# Design review: an antibody Fv against a sunflower SUMO-like domain

The target was the putative rad60/SUMO-like domain, ubiquitin-related domain protein from Helianthus annuus.

Target sequence: MDNKISESGDSIKVIVKDQHDVKMYFMMKKDVPVKKLLLDYCRRQRLVFREVNFLLNGSRFQPHLTPNELEMETGDEFEAMSPVLGGAGA

Starting Fv, with its heavy chain (HC) and light chain (LC) each numbered sequentially: VH: QVQLVQSGAEVKKPGASVKVSCKASGYSFTDHVFHWVRQAPGQGLEWIGEFLALFIGMNYNEKFKSKATMTVDTSTNTAYMELSSLRSEDTAVYYCASGDLEDSIVDMEYWGQGTLVTVSS VL: DIQMTQSPSSLSASVGDRVTITCSASSSVKFLYWYQQKPGKAPKLLIYDASKLQSGVPSRFSGSGSGTDYTFTISSLQPEDIATYYCQQSSPNYYTFGQGTKVEIK

Predicted structure:
């Protein structure tokens, strides 16, 4: 939080990991839809959001819901699963 | 209507610091990703870094990590960049730019007018 | 670290001419953009994802290419097209611009 957005104590630390167990860590407010975090993850990784399937702690979830509505806690994990698109060469 | 309005030109001596601002209007500040880009006189564009106001963690071009500090004030929809230990090669126009978080492809759709920072002895 | 090299660095052409600018990347890039910058103004996005025209951009502007080699074309140069043009790539957590191409009217 040092040179960042001033924060409330109503945030959680969550993880997004790819299929190779490479993890990114996010602090997010508990009243913000998780879709915004997943969109930012995709943007940073140069992935197209509609092409990525996400699980929350191994289960399906509704992305428009907030951490409060999903009853999330610090340490919860999203797993980003990109289908193999028959990548012809490269 | 989205607008990014930057602070005015600055003249500084070597070794000083400067803080440039970029005020956003016309959209939800937390729905956009922001960038800082510089352009030295007669030169090309150079990406400094990016941030999203919703999340902690700035992403800097490694070249600028010890030079630039990005901050944000969500209550005034204003992004800031402080440049430290100014040298003559830091003379440039500094731009802020933004893109809609929902658009995973277009990152720098809107641009501020630029802030000229001149470092001279 | 992906280097972006534009060619030519400058050119001079007549109104109505077809103008072509190339952008070569040191390795394959994911997203490629083209910007126009008129003197004293901020850059303006013209082309995203190599070939897609941004809203409100005249159809005389186009882009093509993939992998490492990209081309930007003005099909019929107009007086208002005097500007410097930049390609830009994005890769995970990093952005690189080409050196720019200055376009002038003869």
């Amino acid at each position: 939080m040092d040179n960042k957005i001033s924060e409330s104590g109503d945030s959680i630390k969550v993880i997004v990991k790819d299929q190779h167990d490479v993890k990114m860590y996010f602090m997010m407010k508990k009243d913000v839809p998780v879709k915004k975090l997943l969109l930012d993850y995709c943007r940073r990784q140069r992935l197209v959001f509609r092409e990525v399937n996400f699980l929350l702690n191994g289960s399906r979830f509704q992305p428009h819901l907030t951490p409060n509505e999903l009853e999330m806690e610090t340490g919860d994990e999203f797993e980003a699963m990109s289908p193999v698109l028959g990548g012809a060469g490269a | 209507q989205v607008q990014l309005v930057q602070s005015g030109a600055e003249v500084k001596k070597p070794g000083a610091s400067v803080k440039v601002s970029c005020k956003a209007s016309g959209y939800s500040f937390t729905d956009h990703v922001f960038h800082w880009v510089r352009q030295a006189p007669g030169q090309g564009l150079e990406w400094i870094g990016e941030f999203l106001a919703l999340f902690i963690g700035m992403n800097y071009n490694e070249k600028f990590k010890s030079k630039a500090t990005m901050t944000v004030d969500t209550s005034t929809n204003t992004a800031y960049m402080e440049l430290s230990s100014l040298r003559s090669e830091d003379t440039a126009v500094y731009y802020c730019a933004s893109g809609d978080l929902e658009d995973s492809i277009v990152d720098m759709e809107y641009w501020g007018q630029g802030t000229l920072v001149t470092v001279s002895s | 670290d992906i280097q972006m090299t534009q060619s030519p660095s400058s050119l001079s052409a007549s109104v109505g001419d077809r103008v072509t600018i190339t952008c070569s990347a040191s390795s394959s890039v994911k997203f490629l953009y083209w910007y126009q910058q008129k003197p004293g103004k901020a850059p303006k996005l013209l082309i995203y994802d190599a070939s897609k025209l941004q809203s409100g951009v005249p159809s005389r502007f186009s882009g093509s290419g993939s992998g490492t080699d990209y081309t930007f074309t003005i099909s019929s140069l107009q007086p208002e097209d005097i500007a410097t043009y930049y390609c830009q790539q994005s890769s995970p957590n990093y952005y690189t611009f080409g050196q720019g191409t200055k376009v002038e009217i003869k």

All structures and binding changes described here were predicted by computation, and none was measured.

## 1. HC S104->T

In silico, HC S104->T left affinity for the target about where it was in the starting design. The serine, in CDR-H3, had only grazed target L47, V48 and F49. Threonine, which keeps the hydroxyl and adds a methyl group, rested against target L39 and hydrogen-bonded to the backbone of L47. However, HC D107 lost its salt bridge to target R46, which may have offset those gains. The starting design remained the running best.

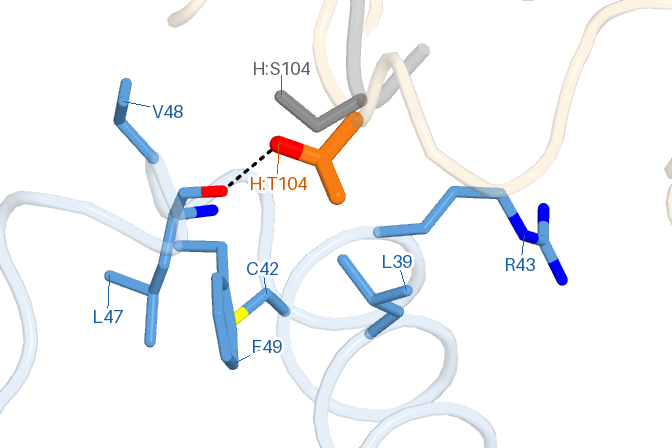
HC S104->T beside target L39, C42, R43, L47, V48 and F49, with the old side chain in gray, the new one in orange and target residues in blue. Here and below, any dashes link polar atoms that lie close in one sampled model; a bond that most other predictions lack is treated as absent in the text.

## 2. HC A53->D

The HC A53->D candidate was assessed, and the computed verdict was beneficial. Alanine at this CDR-H2 position had made no lasting contact with the target. Aspartate formed a salt bridge and a backbone hydrogen bond with target K29, and neighbouring HC L54 gained a main-chain hydrogen bond to the same lysine.

Further away, HC T30 gained a backbone hydrogen bond to target K36, and HC E50 a salt bridge to target R44. HC F55 lost its packing against target K36, while LC S90 and LC S91 each gave up a contact with target R46. Pairing the lysine with a carboxylate probably anchored CDR-H2 well enough to outweigh these losses. The mutation was carried forward.

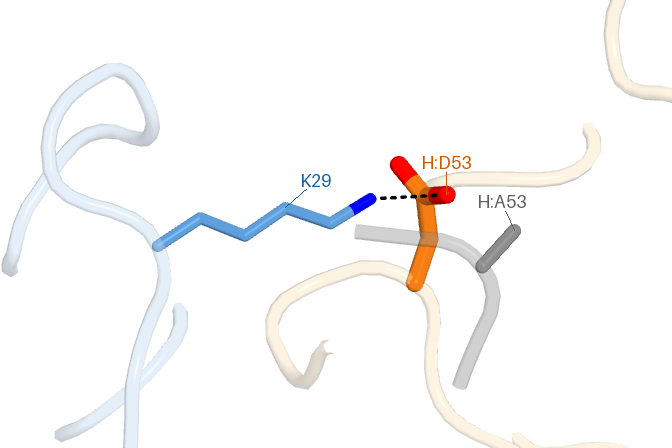
HC A53->D with target K29, the old binder superimposed on the new pose.

## 3. HC L54->I

HC L54->I gave a better binder, by prediction. Leucine in this CDR-H2 position had lain against target M28, K36 and L37. Isoleucine exchanged M28 for V32 and kept the main-chain hydrogen bond to target K29. Nearby, HC I56 gained a main-chain hydrogen bond to target M27. At target R46, a salt bridge from LC D49 appeared and a hydrogen bond from LC S90 disappeared.

Beta-branched residues favor an extended backbone, so isoleucine may have helped the loop line up with the target strand that carries M27 and K29. This candidate became the running best.

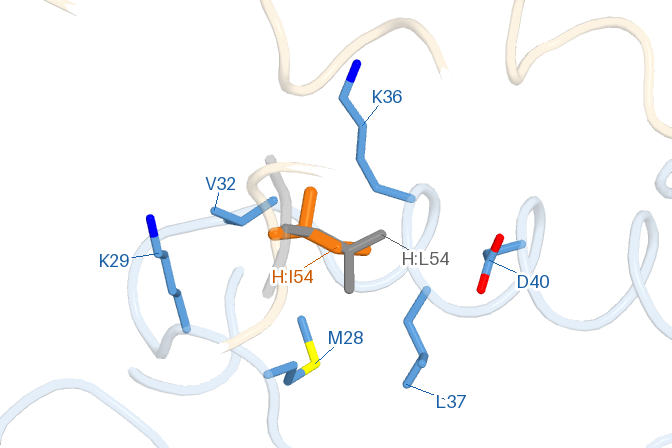
HC L54->I among target M28, K29, V32, K36, L37 and D40.

## 4. HC F55->N + HC S104->Y + LC K30->Y

In terms of predicted binding, HC F55->N + HC S104->Y + LC K30->Y made the binder far inferior to the running best. The complex could not be modelled reliably, so only the old contacts could be read. HC F55 had covered target F26, M28, L37 and D40. HC S104 had sat against target C42 and R43 while hydrogen-bonding to the L47 backbone, and LC K30 had merely brushed target Q45 and R46.

Asparagine may have been a poor match for a largely hydrophobic patch, or tyrosine too bulky for the serine's space, but no single mutation could be blamed. None was kept.

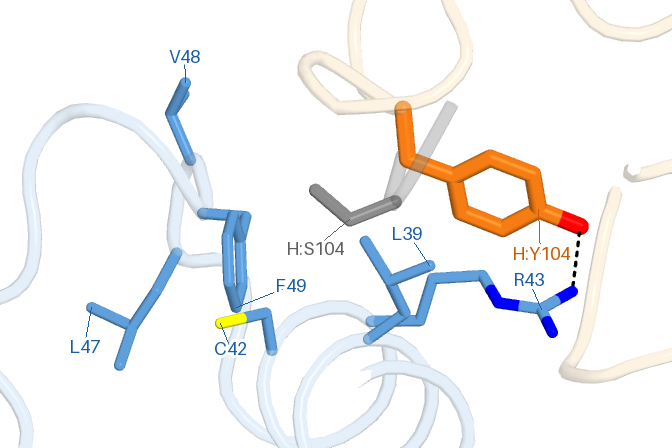
HC S104->Y with target L39, C42, R43, L47, V48 and F49.

## 5. HC L101->F

In silico, HC L101->F lowered affinity for the target sharply. The CDR-H3 leucine had fitted against K36, L39 and D40 on the target helix, whereas the phenylalanine candidate yielded no trustworthy arrangement of the complex. Both side chains are hydrophobic, which suggested a problem of shape: a broad, rigid ring may not fit where an aliphatic branch did. The mutation was dropped.

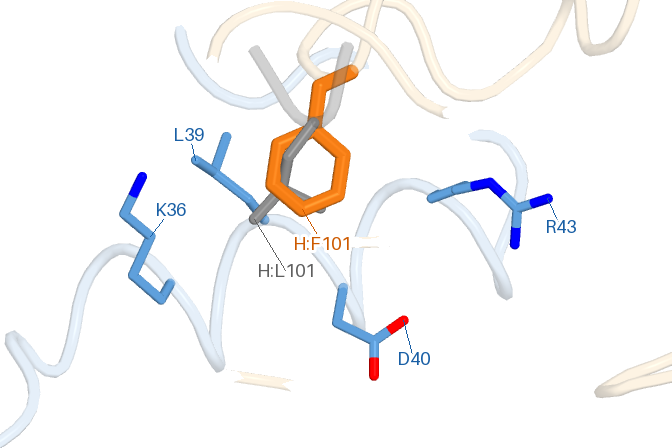
HC L101->F with target K36, L39, D40 and R43.

## 6. HC F55->Y

For HC F55->Y, the computed verdict was detrimental. Phenylalanine in CDR-H2 had reached both the target strand, at F26 and M28, and the helix, at L37 and D40. Tyrosine lay against target V32 and K36 instead, and the main-chain bond between HC I56 and target M27 was lost. Target R46 gained HC S104, HC D107 and LC S90 as partners and lost LC D49.

Burying a hydroxyl in a mostly nonpolar site is costly, which may have driven the ring out and loosened the strand pairing. The running best kept its phenylalanine.

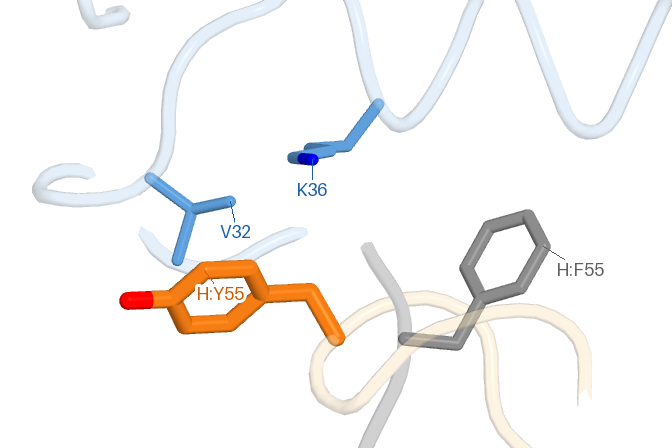
HC F55->Y with target V32 and K36, the old binder superimposed on the new pose.

## 7. HC D31->Y

HC D31->Y gave what was predicted to be a much worse binder. The CDR-H1 aspartate had formed a salt bridge with target K36, and with tyrosine there no dependable binding pose emerged. Losing the charge opposite that lysine was a plausible cause, although the added bulk could also have contributed. The aspartate stayed.

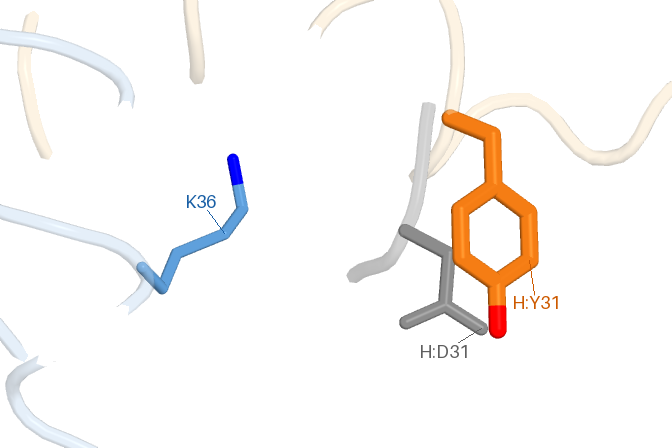
HC D31->Y with target K36.

## 8. HC F55->Y + HC I56->L + LC P92->E

For binding the target, HC F55->Y + HC I56->L + LC P92->E was expected to be far inferior to the running best. The pose shifted, and the tyrosine again lay on target V32 and K36, away from the phenylalanine's patch. HC I56 had contacted target S11 and K29 and paired with the M27 backbone, whereas leucine sat on target K36 and D40. In CDR-L3, the proline's backbone hydrogen bond to target R44 gave way to a glutamate with no stable contact.

HC D31 and HC E50 lost their salt bridges to target K36 and R44 respectively, and HC L52 came off target D40. New contacts from HC D53 to target K36 and from HC E102 to target F49 apparently did not compensate. The drop exceeded that for the tyrosine alone, but the other two mutations could not be separated. All were discarded.

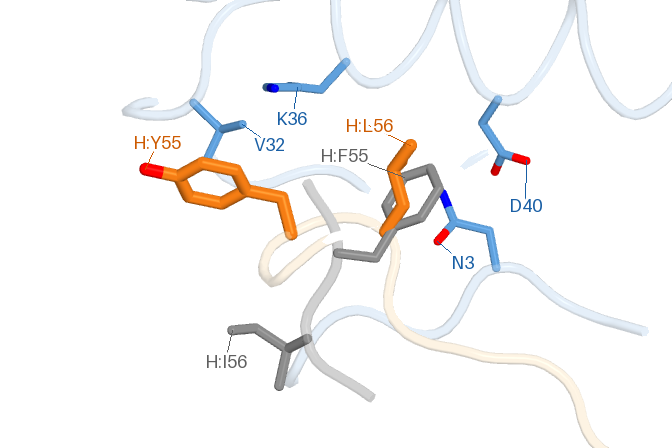
HC F55->Y + HC I56->L with target N3, V32, K36 and D40, the old binder superimposed on the new pose.

## 9. HC I105->L

In silico, HC I105->L did not appreciably alter affinity. Isoleucine at this CDR-H3 position had hardly reached target R46, while leucine settled against it. Slightly closer packing on a flexible arginine appeared to be worth little by itself, and the running best was unchanged.

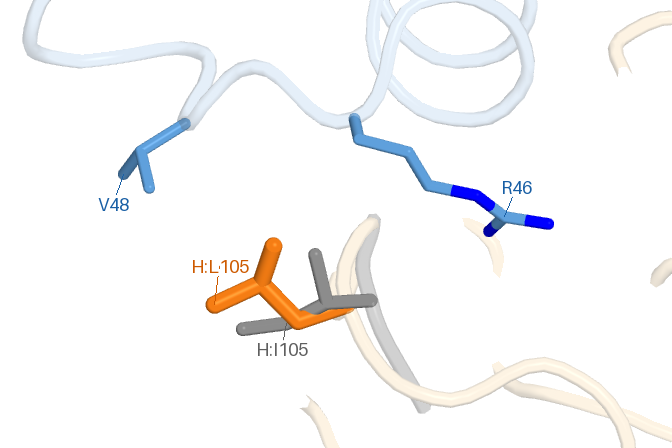
HC I105->L with target R46 and V48.

## 10. HC L101->I + HC I105->L + LC F31->S

The HC L101->I + HC I105->L + LC F31->S candidate was assessed, and the predicted effect was beneficial. HC I101 retained the leucine's contacts with target K36 and L39 but not D40. HC L105 lay against target R46 and V48, where isoleucine had only skimmed R46. In CDR-L1, serine still touched target R46, as the phenylalanine had.

That arginine gained a salt bridge from HC D107, a backbone hydrogen bond from HC S104 and a hydrogen bond from LC S90, while losing its bridge to LC D49. HC T30 also lost its backbone bond to target K36. Removing the aromatic ring may have let the arginine settle among polar partners, but this was not isolated, and HC I105->L alone had been neutral. All three mutations entered the running best together.

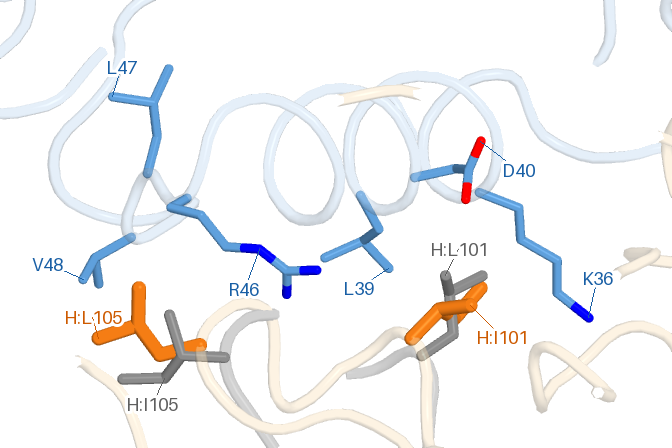
HC L101->I + HC I105->L with target K36, L39, D40, R46, L47 and V48.

## 11. HC D53->A

HC D53->A, a return to the starting residue, gave a worse binder in the model. The salt bridge and backbone hydrogen bond to target K29 both vanished, and alanine made no persistent contact in their place. Elsewhere, HC I56 traded packing on target S11 for M27, and HC D107 gained packing on target R46. The reversal supported the view that the acid opposite K29 mattered in this background too. Aspartate was retained.

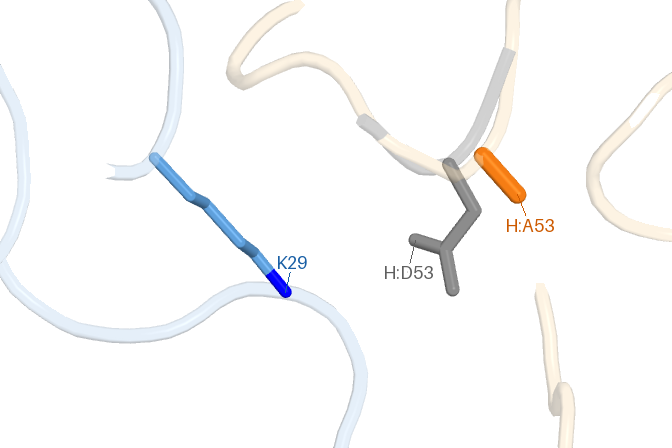
HC D53->A with target K29.

## 12. LC P92->T

In terms of modelled binding, LC P92->T left the binder on par with the running best. Proline in CDR-L3 had leaned on target M24 and R44 and made a backbone hydrogen bond to R44. Threonine preserved that bond and the M24 contact. LC N93 lost its hydrogen bond to target R44, while LC K30 gained packing against target R46. The proline ring thus seemed dispensable, but the mutation was not adopted.

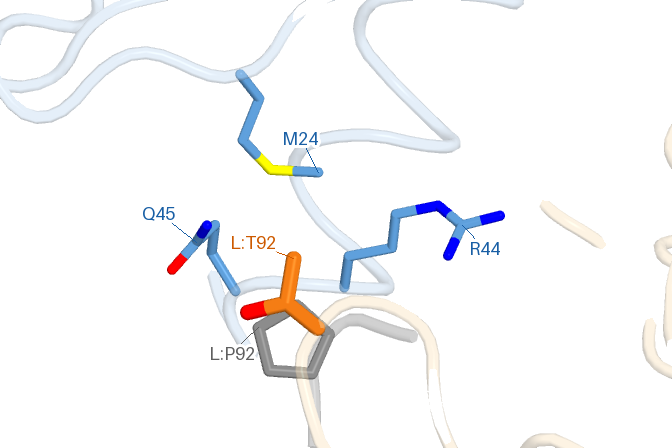
LC P92->T with target M24, R44 and Q45.

## 13. HC I56->L

In silico, HC I56->L lowered affinity for the target. Leucine touched target S11 and K29 just as isoleucine had, but the main-chain hydrogen bond to target M27 was missing. Since the two residues are isomers, the likely difference lay in branching, with isoleucine better at holding CDR-H2 extended beside the target strand. The running best kept isoleucine.

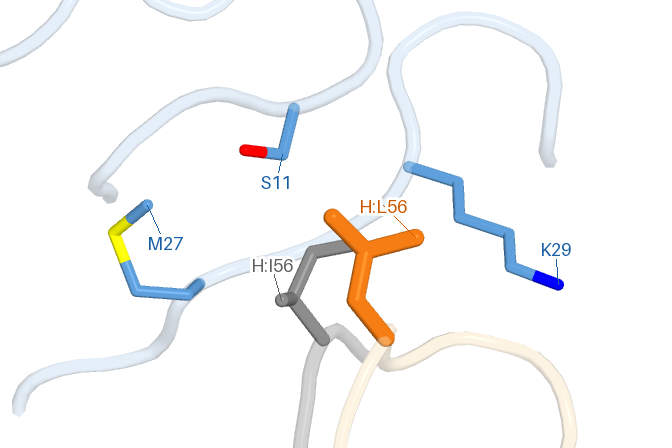
HC I56->L with target S11, M27 and K29.

## 14. LC Y33->I

For LC Y33->I, the computed verdict was inconsequential. The CDR-L1 tyrosine had both packed against and hydrogen-bonded to target R46. Isoleucine made no consistent contact, and LC N93 also lost its hydrogen bond to target R44. The contacts did not explain why these losses cost so little. The mutation was not carried forward.

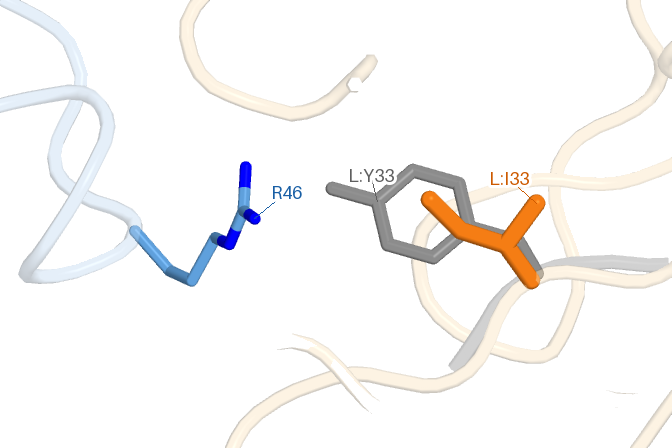
LC Y33->I with target R46.

## 15. HC I54->F

HC I54->F gave a worse binder, as computed. Phenylalanine maintained the main-chain bond to target K29 and the packing on V32 and K36, but touched D40 in place of L37. Around it, HC D53 lost its salt bridge to target K29, and HC T30 and HC I101 lost contacts with target K36. HC I56 and HC I101 picked up packing on target M27 and D40 respectively.

With isoleucine ahead of both leucine and phenylalanine, this site appeared to suit a compact, beta-branched side chain, and the ring may have displaced its neighbours. The mutation was dropped.

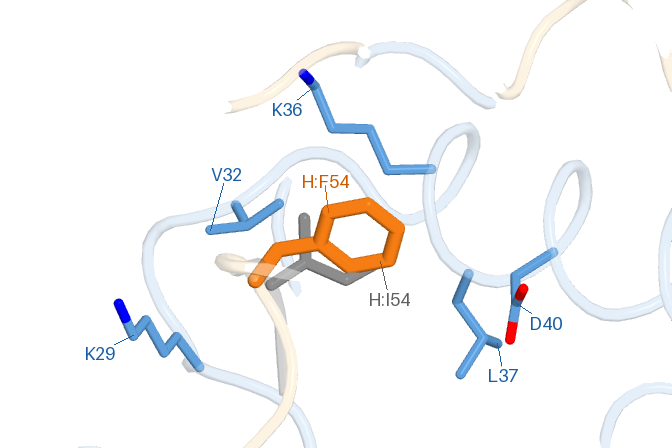
HC I54->F with target K29, V32, K36, L37 and D40.

## 16. HC L105->R

For binding the target, HC L105->R was expected to be on par with the running best. Leucine had rested on target R46 and V48, whereas arginine made only glancing contact with R46. Neither the lost packing nor the like charge carried a clear penalty, perhaps because the long side chain could turn toward solvent. Leucine stayed in place.

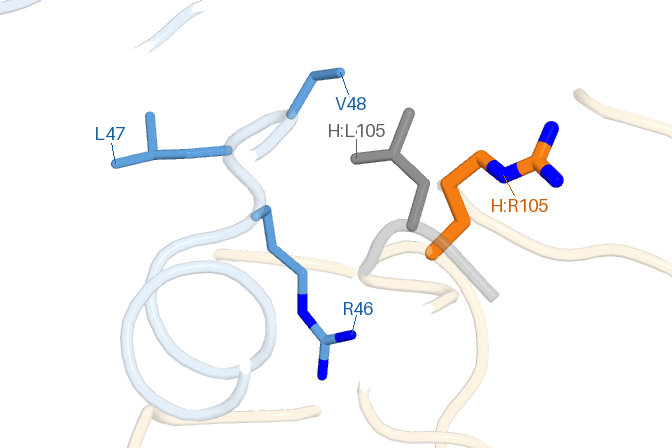
HC L105->R with target R46, L47 and V48.

## 17. HC V33->W

In silico, HC V33->W reduced affinity for the target. Valine in CDR-H1 had sat against target R43. Tryptophan kept that contact and added packing and a hydrogen bond with target D40, while HC T30 regained a backbone hydrogen bond to target K36. These added contacts did not account for the decline, although crowding by the large indole was one possibility. Valine was retained.

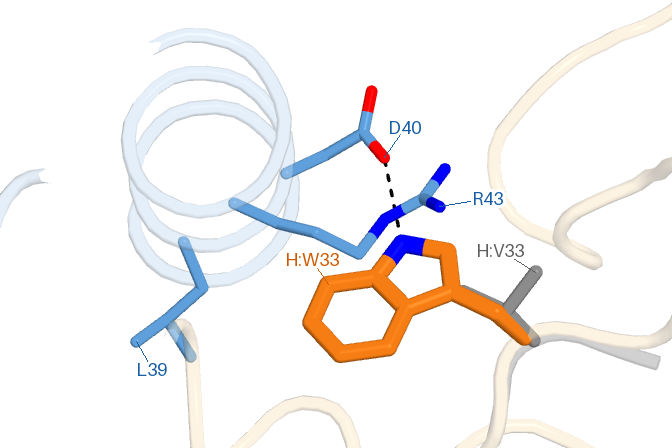
HC V33->W with target L39, D40 and R43.

## The resulting design

The best design overall was candidate 10, which carried HC A53->D + HC L54->I + HC L101->I + HC I105->L + LC F31->S. It was predicted to bind far better than the starting Fv, and its interface was modelled with confidence.

Final sequence: VH: QVQLVQSGAEVKKPGASVKVSCKASGYSFTDHVFHWVRQAPGQGLEWIGEFLDIFIGMNYNEKFKSKATMTVDTSTNTAYMELSSLRSEDTAVYYCASGDIEDSLVDMEYWGQGTLVTVSS VL: DIQMTQSPSSLSASVGDRVTITCSASSSVKSLYWYQQKPGKAPKLLIYDASKLQSGVPSRFSGSGSGTDYTFTISSLQPEDIATYYCQQSSPNYYTFGQGTKVEIK

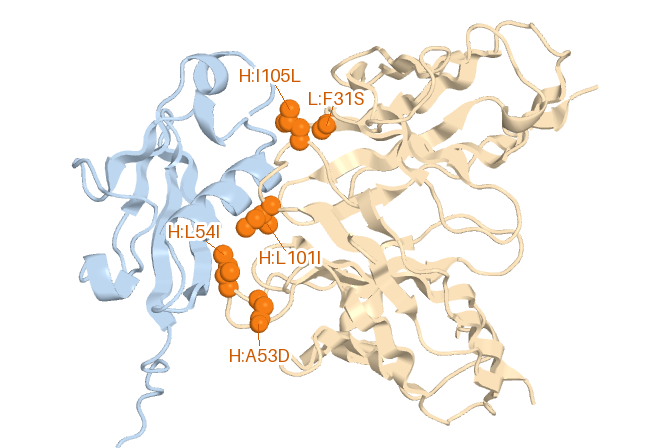
The whole final complex, with the target in pale blue, the binder in pale orange and the side chains that differ from the start as orange spheres.

## What this target wants from a binder

The predictions favored a CDR-H2 that paired with the target backbone at M27 and K29. That meant aspartate at HC 53 facing the lysine, beta-branched isoleucines at HC 54 and HC 56, and phenylalanine at HC 55 on the hydrophobic patch of target F26, M28 and L37.

Along the helix and the loop after it, they favored acids opposite the target's basic residues: HC D31 at K36, HC E50 at R43 and R44, and HC D107 at R43 and R46. Of these, only HC D31 was tested by mutation. Modest aliphatic side chains suited HC 33 and HC 101, and the best design placed serines at HC 104, LC 31 and LC 90 around target R46. Threonine at HC 104 or LC 92, arginine at HC 105 and isoleucine at LC 33 were tolerated without gain.

The changes to avoid, by prediction, were removing the acid at HC 31 or HC 53, adding a hydroxyl to the ring at HC 55, giving up beta-branching at HC 54 or HC 56, and placing an aromatic ring at HC 33, HC 54 or HC 101.